Mutational analysis of a minibinder against a Bacillales Nudix hydrolase domain protein

The target was a Nudix hydrolase domain-containing protein from Bacillales, and the sequence used may represent one domain of it.

Target sequence: MADYISDLRAMVGNARVIVNGACVMVFDGEGRLLLQQRRDNGLWGLPGGLMELGEKIEDTARREVWEETGLRLGKLEFFGVYSGKERFVDLPNGHQLAMVRFAFTCREYSGTLQAQPDESLAVGWFALDDLPENLFPNQQEVIDDLLSGKPTPILD

Starting binder sequence: PSLVERLFAQAMRLARQLTPEQRAEMEGRALRARATYRRRMRNYAAQIRAAEGGDGVELRHYRSFARYLRSASRRILRLIIARIRRMIAADRAQ

In silico complex, binder last:
């Protein structure tokens, strides 16, 4: 798979571009949530990332979780789609994104949990009553919607 | 006081029945949950104020986000309370 966003940036510079991404709330048998701590900013967040050309969005979710955590996901449940101006992301390097975020839940997985050293400081399971304070802001709303019991599928 | 603050106070009262180590752990969770709630509510309040006078779309969205933050924060504190109660019950069974 080509690195689509890099190719697109070479053509359009810093113009705001629409990107599709996936994130996954993975739960273990005790109901703990999988989070990864990003190396670049030290924030905890849901595993996930941007869709590449030719991928189905659920395969984006599976690939990113495997790359970041070593886990191979089983059945995904569709949680919702998040879009609009509230999901604009302005990166420090001047790149501008309009995110269309597809969120999933997953309770089935295999493999051994292992952080990818190039991208993550740590990966771990967190009880919902002990989530880290330094969560990545763009993903906090997804976790809020889960905890509040907002009806699914979410279209927001 | 808000329901989040009342649930926080309840968690702190119940934690007094725990062993010192259990109490320190569960009070820490409750304190972090309240701190996170207060910080995030302040942030949404600022976004709501900044969105006033616009076309109303952002205002509705930020008000909705704040509503779900309140609900999520209540859920977290209820989970903390439930864990404290299980610990109390387990301690008494010994």
């Amino acid at each position: 798979m080509a690195d689509y966003i890099s190719d697109l940036r070479a053509m359009v510079g810093n113009a705001r571009v629409i990107v599709n991404g996936a994130c996954v709330m993975v739960f273990d048998g005790e109901g703990r949530l999988l989070l990864q701590q990003r190396r670049d900013n030290g924030l905890w967040g849901l595993p996930g990332g941007l869709m590449e050309l030719g991928e189905k969005i659920e395969d984006t979710a599976r690939r990113e979780v495997w790359e970041e955590t070593g886990l191979r996901l089983g059945k995904l449940e569709f949680f919702g789609v998040y879009s609009g101006k509230e999901r604009f992301v302005d990166l420090p390097n001047g790149h501008q994104l309009a995110m269309v975020r597809f969120a999933f839940t997953c309770r089935e997985y295999s493999g051994t949990l292992q952080a990818q050293p190039d991208e993550s400081l740590a990966v771990g399971w967190f009880a919902l009553d002990d989530l880290p304070e330094n969560l990545f802001p763009n993903q906090q709303e997804v976790i809020d919607d889960l905890l509040s019991g907002k009806p699914t599928p979410i279209l927001d | 006081p808000s329901l989040v603050e009342r649930l926080f106070a309840q968690a702190m009262r119940l934690a007094r029945q725990l062993t010192p180590e259990q109490r320190a752990e569960m009070e820490g969770r409750a304190l972090r949950a309240r701190a996170t709630y207060r910080r995030r509510m302040r942030n949404y309040a600022a976004q709501i104020r900044a969105a006033e006078g616009g076309d109303g779309v952002e205002l509705r969205h930020y008000r909705s986000f704040a509503r779900y933050l309140r609900s999520a924060s209540r859920r977290i504190l209820r989970l903390i309370i439930a864990r404290i109660r299980r610990m109390i019950a387990a301690d008494r069974a010994q």

The site was largely acidic, comprising a target helix from Gln140 to Ser148, loops around Glu86, Asp129 and Lys150, and the strand residue Asp156. The 94-residue binder approached it with its second and third helices. Every structure and binding outcome described here was computed, and none was measured. Each design was made from, and compared with, the best sequence so far, termed the template.

F65W was predicted to be neutral and was not retained. Like the phenylalanine, the tryptophan in helix 3 rested against target Glu86, and it added a hydrogen bond to Asp156. Binder His61 lost its contacts with Glu86, which may have cancelled that gain.

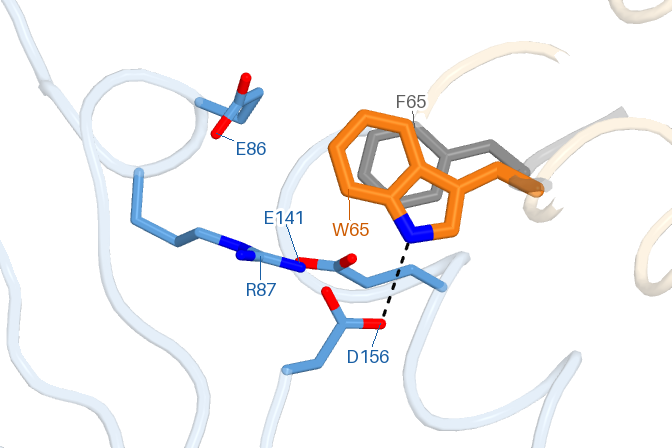
F65W, with the old side chain in gray, the new one in orange, and target Glu86, Arg87, Glu141 and Asp156 in blue. In every panel, a dashed line is a polar contact in that particular model; the text follows the consensus of the predictions, so the two can differ.

R29E+R83M was expected to reduce affinity greatly. In the template, Arg29 in helix 2 formed salt bridges with target Asp129 and Asp130, and Arg83 in helix 3 paired with Asp129. The variant could not be placed reliably, plausibly because one positive charge was removed and another reversed beside an acidic loop.

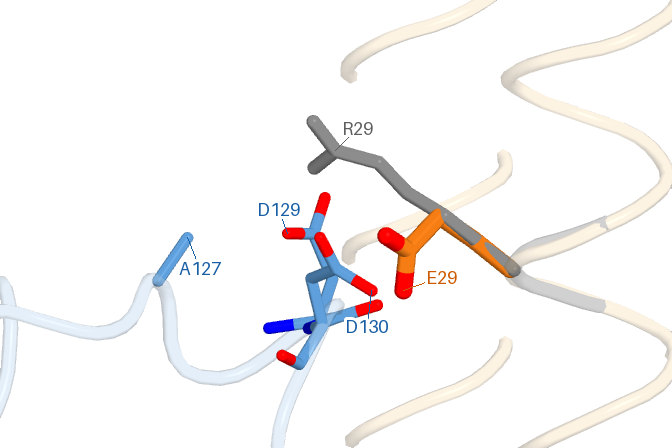
R29E, overlaid on the template pose, beside target Asp129 and Asp130.

With H61R+A72T, predicted affinity was much lower. Binder His61 had hydrogen-bonded to target Glu86, while Ala72 lay against target Asp144 and Leu147. A branched threonine may have crowded the target helix, but no dependable complex was obtained and the two mutations could not be separated.

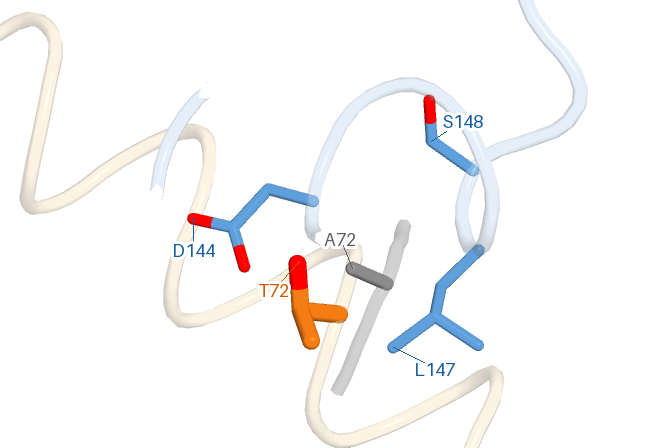
A72T with target Asp144, Leu147 and Ser148.

H61Y+S71A was predicted to be deleterious. Binder Tyr61 still touched target Glu86 but lacked the histidine's hydrogen bond, and Ala71 kept the serine's contact with target Ser148. Losing either that bond or the serine hydroxyl could have been responsible.

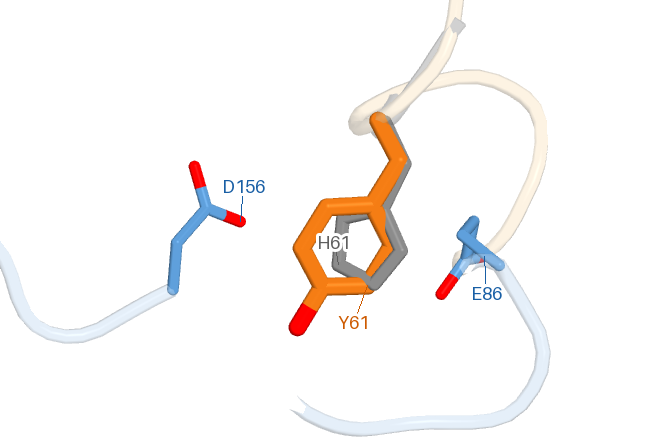
H61Y with target Glu86 and Asp156.

S71D+I76A sharply decreased predicted affinity. Binder Ser71 and Ile76 had contacted target Ser148 and Leu147, respectively, and the variant's position was uncertain. It brought a negative charge toward an acidic surface and reduced nonpolar cover for Leu147, both potentially costly.

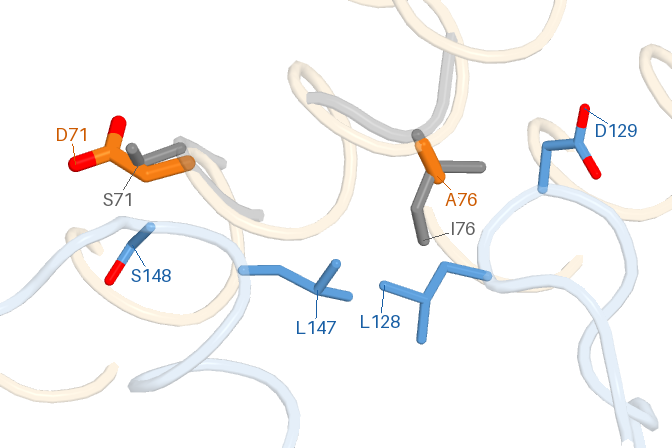
S71D+I76A, overlaid on the template pose, with target Leu128, Asp129, Leu147 and Ser148.

For R29L+Y62R, predicted affinity was far below the template's. Leucine could not reproduce the salt bridges from binder Arg29 to target Asp129 and Asp130, and Y62R removed a ring that had leaned on target Glu86. No trustworthy arrangement emerged from which to read new contacts.

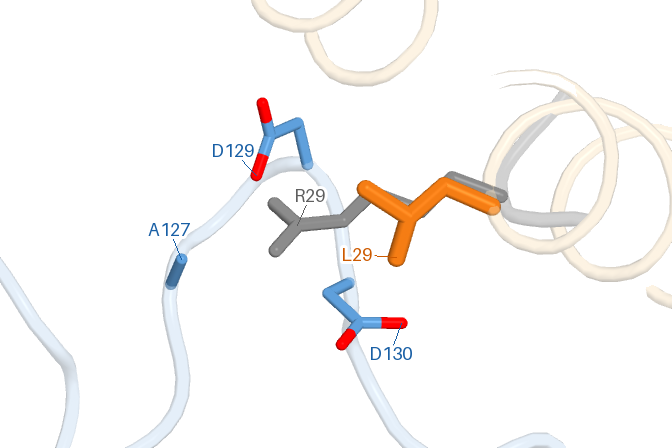
R29L, overlaid on the template pose, near target Asp129 and Asp130.

H61Y+S71V was predicted to be strongly deleterious. Binder Tyr61 hydrogen-bonded to target Arg87, replacing the histidine's bond to Glu86, and Val71 remained against target Ser148. This design fared worse than H61Y+S71A and differed from it only at position 71, suggesting that a bulkier, branched side chain fitted poorly there.

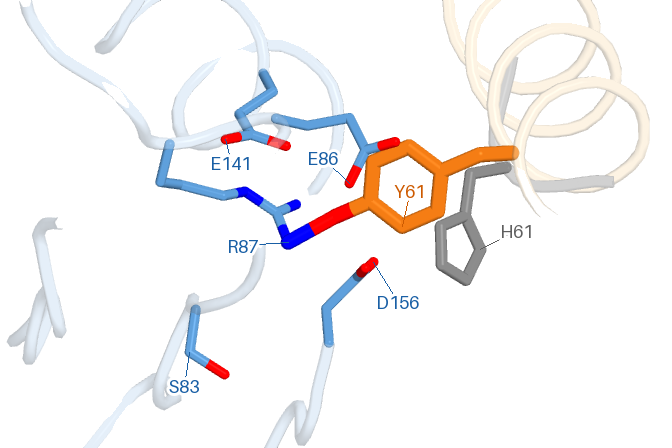
H61Y with target Glu86, Arg87, Glu141 and Asp156.

A72E was expected to reduce affinity severely. The binder's alanine methyl had sat against target Asp144 and Leu147, and the variant had no well-defined binding mode. Glutamate was probably too large for this space and may also have been repelled by Asp144.

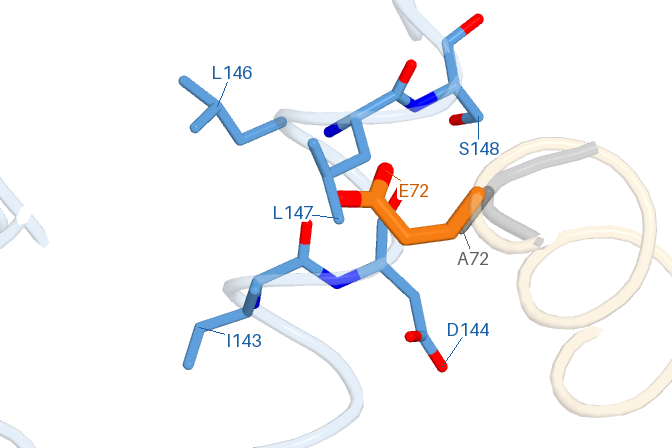
A72E, overlaid on the template pose, with target Asp144, Leu147 and Ser148.

A72N also gave a much lower predicted affinity. The complex was again uncertain, although asparagine carries no charge. Repulsion was therefore unlikely to be the whole explanation at binder position 72, where the approach to target Asp144 and Leu147 appeared to need a small, nonpolar residue.

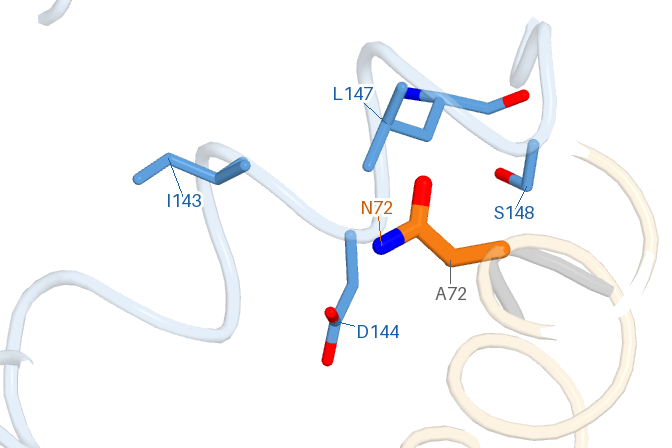
A72N, overlaid on the template pose, with target Ile143, Asp144 and Leu147.

Predicted affinity decreased steeply with R29A. Truncation removed the group that bridged to target Asp129 and Asp130, and the binder could no longer be positioned with confidence. Loss of Arg29 alone could thus have accounted for both earlier double mutants involving it.

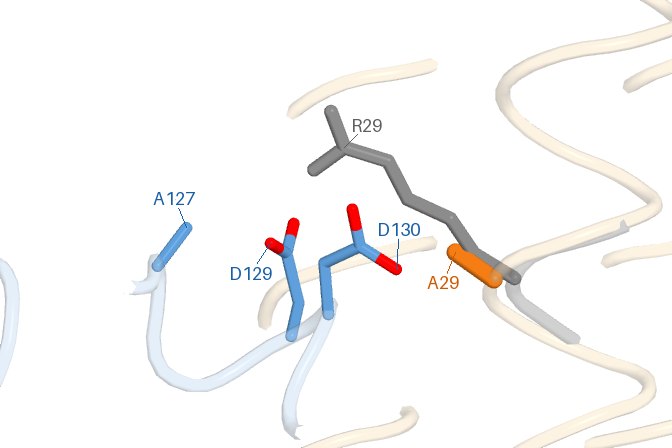
R29A, overlaid on the template pose, with target Ala127, Asp129 and Asp130.

Y68R was expected to enhance affinity and became the template. The tyrosine in helix 3 had rested on target Lys150, whereas the arginine formed salt bridges with target Glu141, Asp145 and Asp156. Pairing with this acidic cluster apparently outweighed the nearby positive charges of target Arg87 and Lys150.

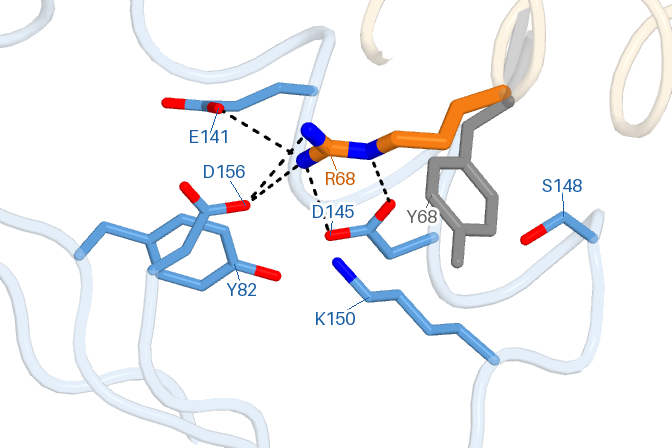
Y68R with target Glu141, Asp145, Lys150 and Asp156.

On this template, M26S+R75L was predicted to be highly deleterious. Binder Met26 in helix 2 had grazed target Asp129, but serine made no consistent contact; Leu75 touched target Leu147 as the arginine had. Binder Arg83 also lost its salt bridge to Asp129, and Arg29 its packing there. A disturbed hold on the acidic loop was a plausible cause, though it could not be assigned to either mutation.

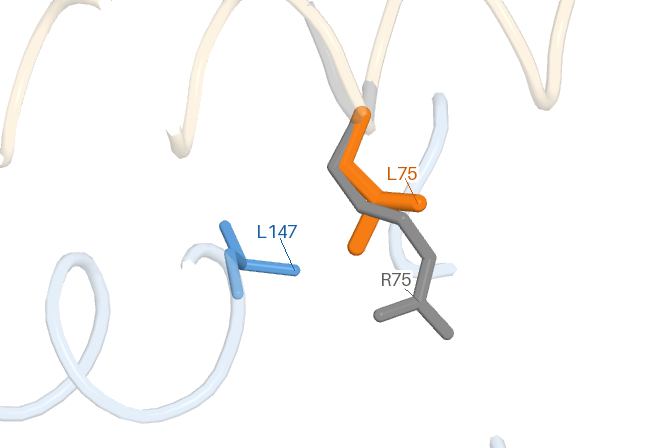
R75L with target Leu147.

With F65L+I76V, predicted affinity increased, and both mutations were carried forward. Binder Leu65 gave up the phenylalanine's contact with target Glu86 and only brushed Glu141, while Val76 kept target Leu147 and also reached Asp129. Elsewhere, binder Arg68 and Ser71 gained hydrogen bonds to target Ser148, and Val57 met target Lys85. Binder Glu58 lost a salt bridge to Lys85, and Arg29 and Ser71 lost some packing. The smaller side chains may together have let helix 3 settle differently.

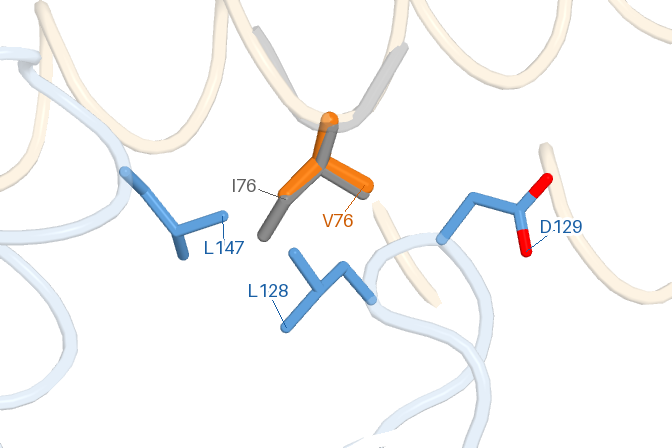
I76V with target Leu128, Asp129 and Leu147.

T36L+R75N left predicted affinity essentially unchanged, and the template was kept. Binder position 36 in helix 2 only skimmed target Glu133 with either residue. Asn75 lost the arginine's packing on target Leu147 but kept the hydrogen bond to its backbone and added one to that of Ser148. Any gain may have been offset by loss of the salt bridge from binder Arg29 to target Asp130 and of the bonds from Arg68 and Ser71 to Ser148.

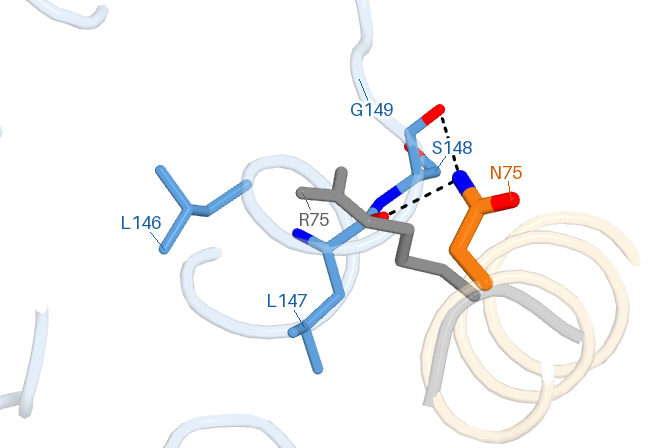
R75N with target Leu146, Leu147, Ser148 and Gly149.

E58M+R75N was predicted to be beneficial, and the pair entered the template. Binder Glu58 had lacked a stable partner, whereas Met58 lay against target Glu86. Asn75 preserved the hydrogen bond to the target Leu147 backbone, and the same contacts were lost elsewhere as with T36L+R75N. That comparison pointed to E58M, perhaps through added packing and less negative charge near Glu86, although it was never tested alone.

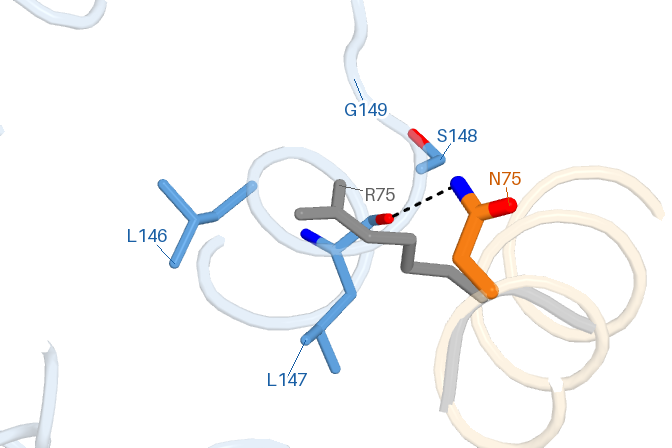
R75N beside target Leu147 and Ser148.

R32K+V57Q had little effect on predicted affinity and was not adopted. Binder Lys32 retained the arginine's salt bridge to target Asp130, packed against Asp130 and Glu133, and hydrogen-bonded to the Leu131 backbone. Binder Gln57 kept the valine's contacts with target Lys85 and Glu86 and added a hydrogen bond to the latter, while binder Arg29 regained its bridge to Asp130. The contacts did not explain why these additions brought no benefit.

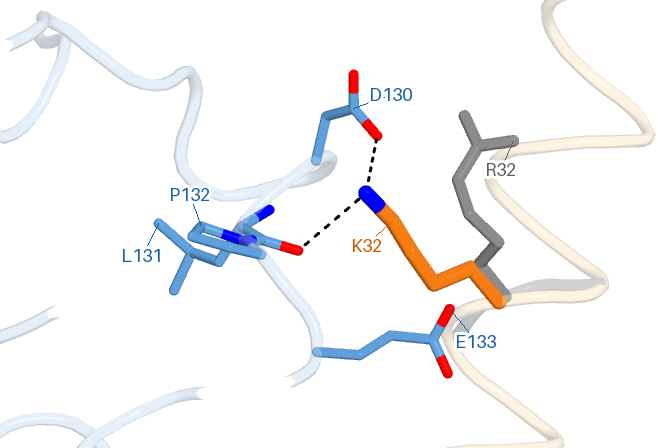
R32K with target Asp130, Leu131 and Glu133.

For R32Y+I80N, predicted affinity was far lower. Tyrosine removed the charge that paired binder position 32 with target Asp130, and asparagine replaced an isoleucine that had lain against target Asp129. Both mutations faced the same loop, and without a reliable model of the complex neither could be singled out.

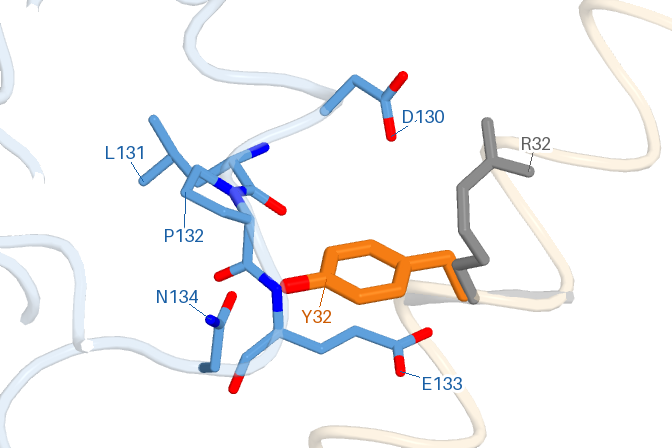
R32Y, overlaid on the template pose, with target Asp130, Pro132 and Glu133.

R29N+V57Q was expected to reduce affinity drastically. Binder Arg29 had bridged to target Asp129 and touched Asp130, Val57 had contacted target Lys85 and Glu86, and the variant had no convincing placement. Because V57Q was tolerated alongside R32K, the missing arginine was the likelier cause, consistent with R29A.

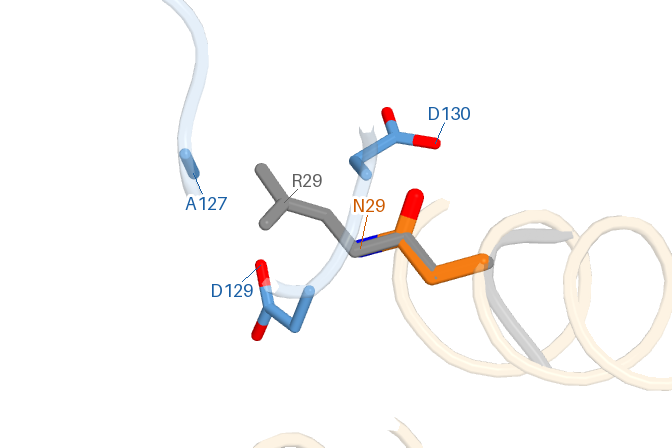
R29N, overlaid on the template pose, beside target Asp129 and Asp130.

The best design overall was E58M+F65L+Y68R+R75N+I76V. Its interface was modelled with confidence, and its predicted affinity was much higher than that of the starting binder.

Final sequence: PSLVERLFAQAMRLARQLTPEQRAEMEGRALRARATYRRRMRNYAAQIRAAEGGDGVMLRHYRSLARRLRSASRNVLRLIIARIRRMIAADRAQ

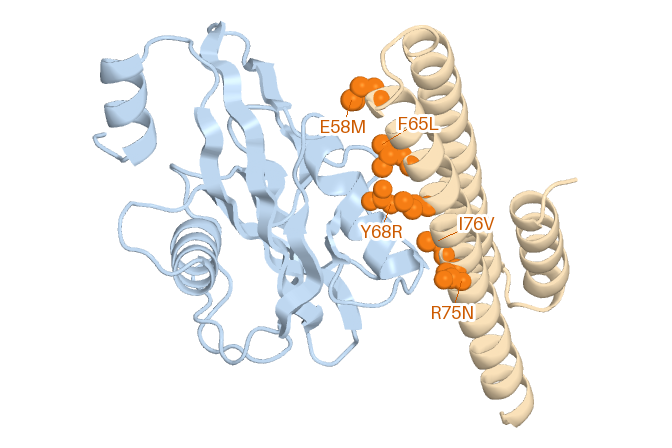
The final complex, with the target in pale blue, the binder in pale orange and the side chains that differ from the start as orange spheres.

Overall, the predictions favored positive binder side chains at two acidic patches of the target: Arg29, Arg32 and Arg83 at Asp129 and Asp130, and Arg68 at Glu141, Asp145 and Asp156. Single mutations supported arginine at positions 29 and 68, and lysine appeared acceptable at 32. Binder Arg39 and Arg40, which engaged the target Glu133 backbone and Asp144, were not varied. Along the target helix, the models preferred small residues, Ser71 and Ala72, with nonpolar Val76 against target Leu147. Val76, Leu65, the uncharged Met58 beside target Glu86 and the backbone-bonding Asn75 were supported only as members of pairs. The predictions argued against replacing Arg29, enlarging Ala72 or otherwise loosening contact with the Asp129 loop, and extra hydrogen bonds did not by themselves ensure higher predicted affinity.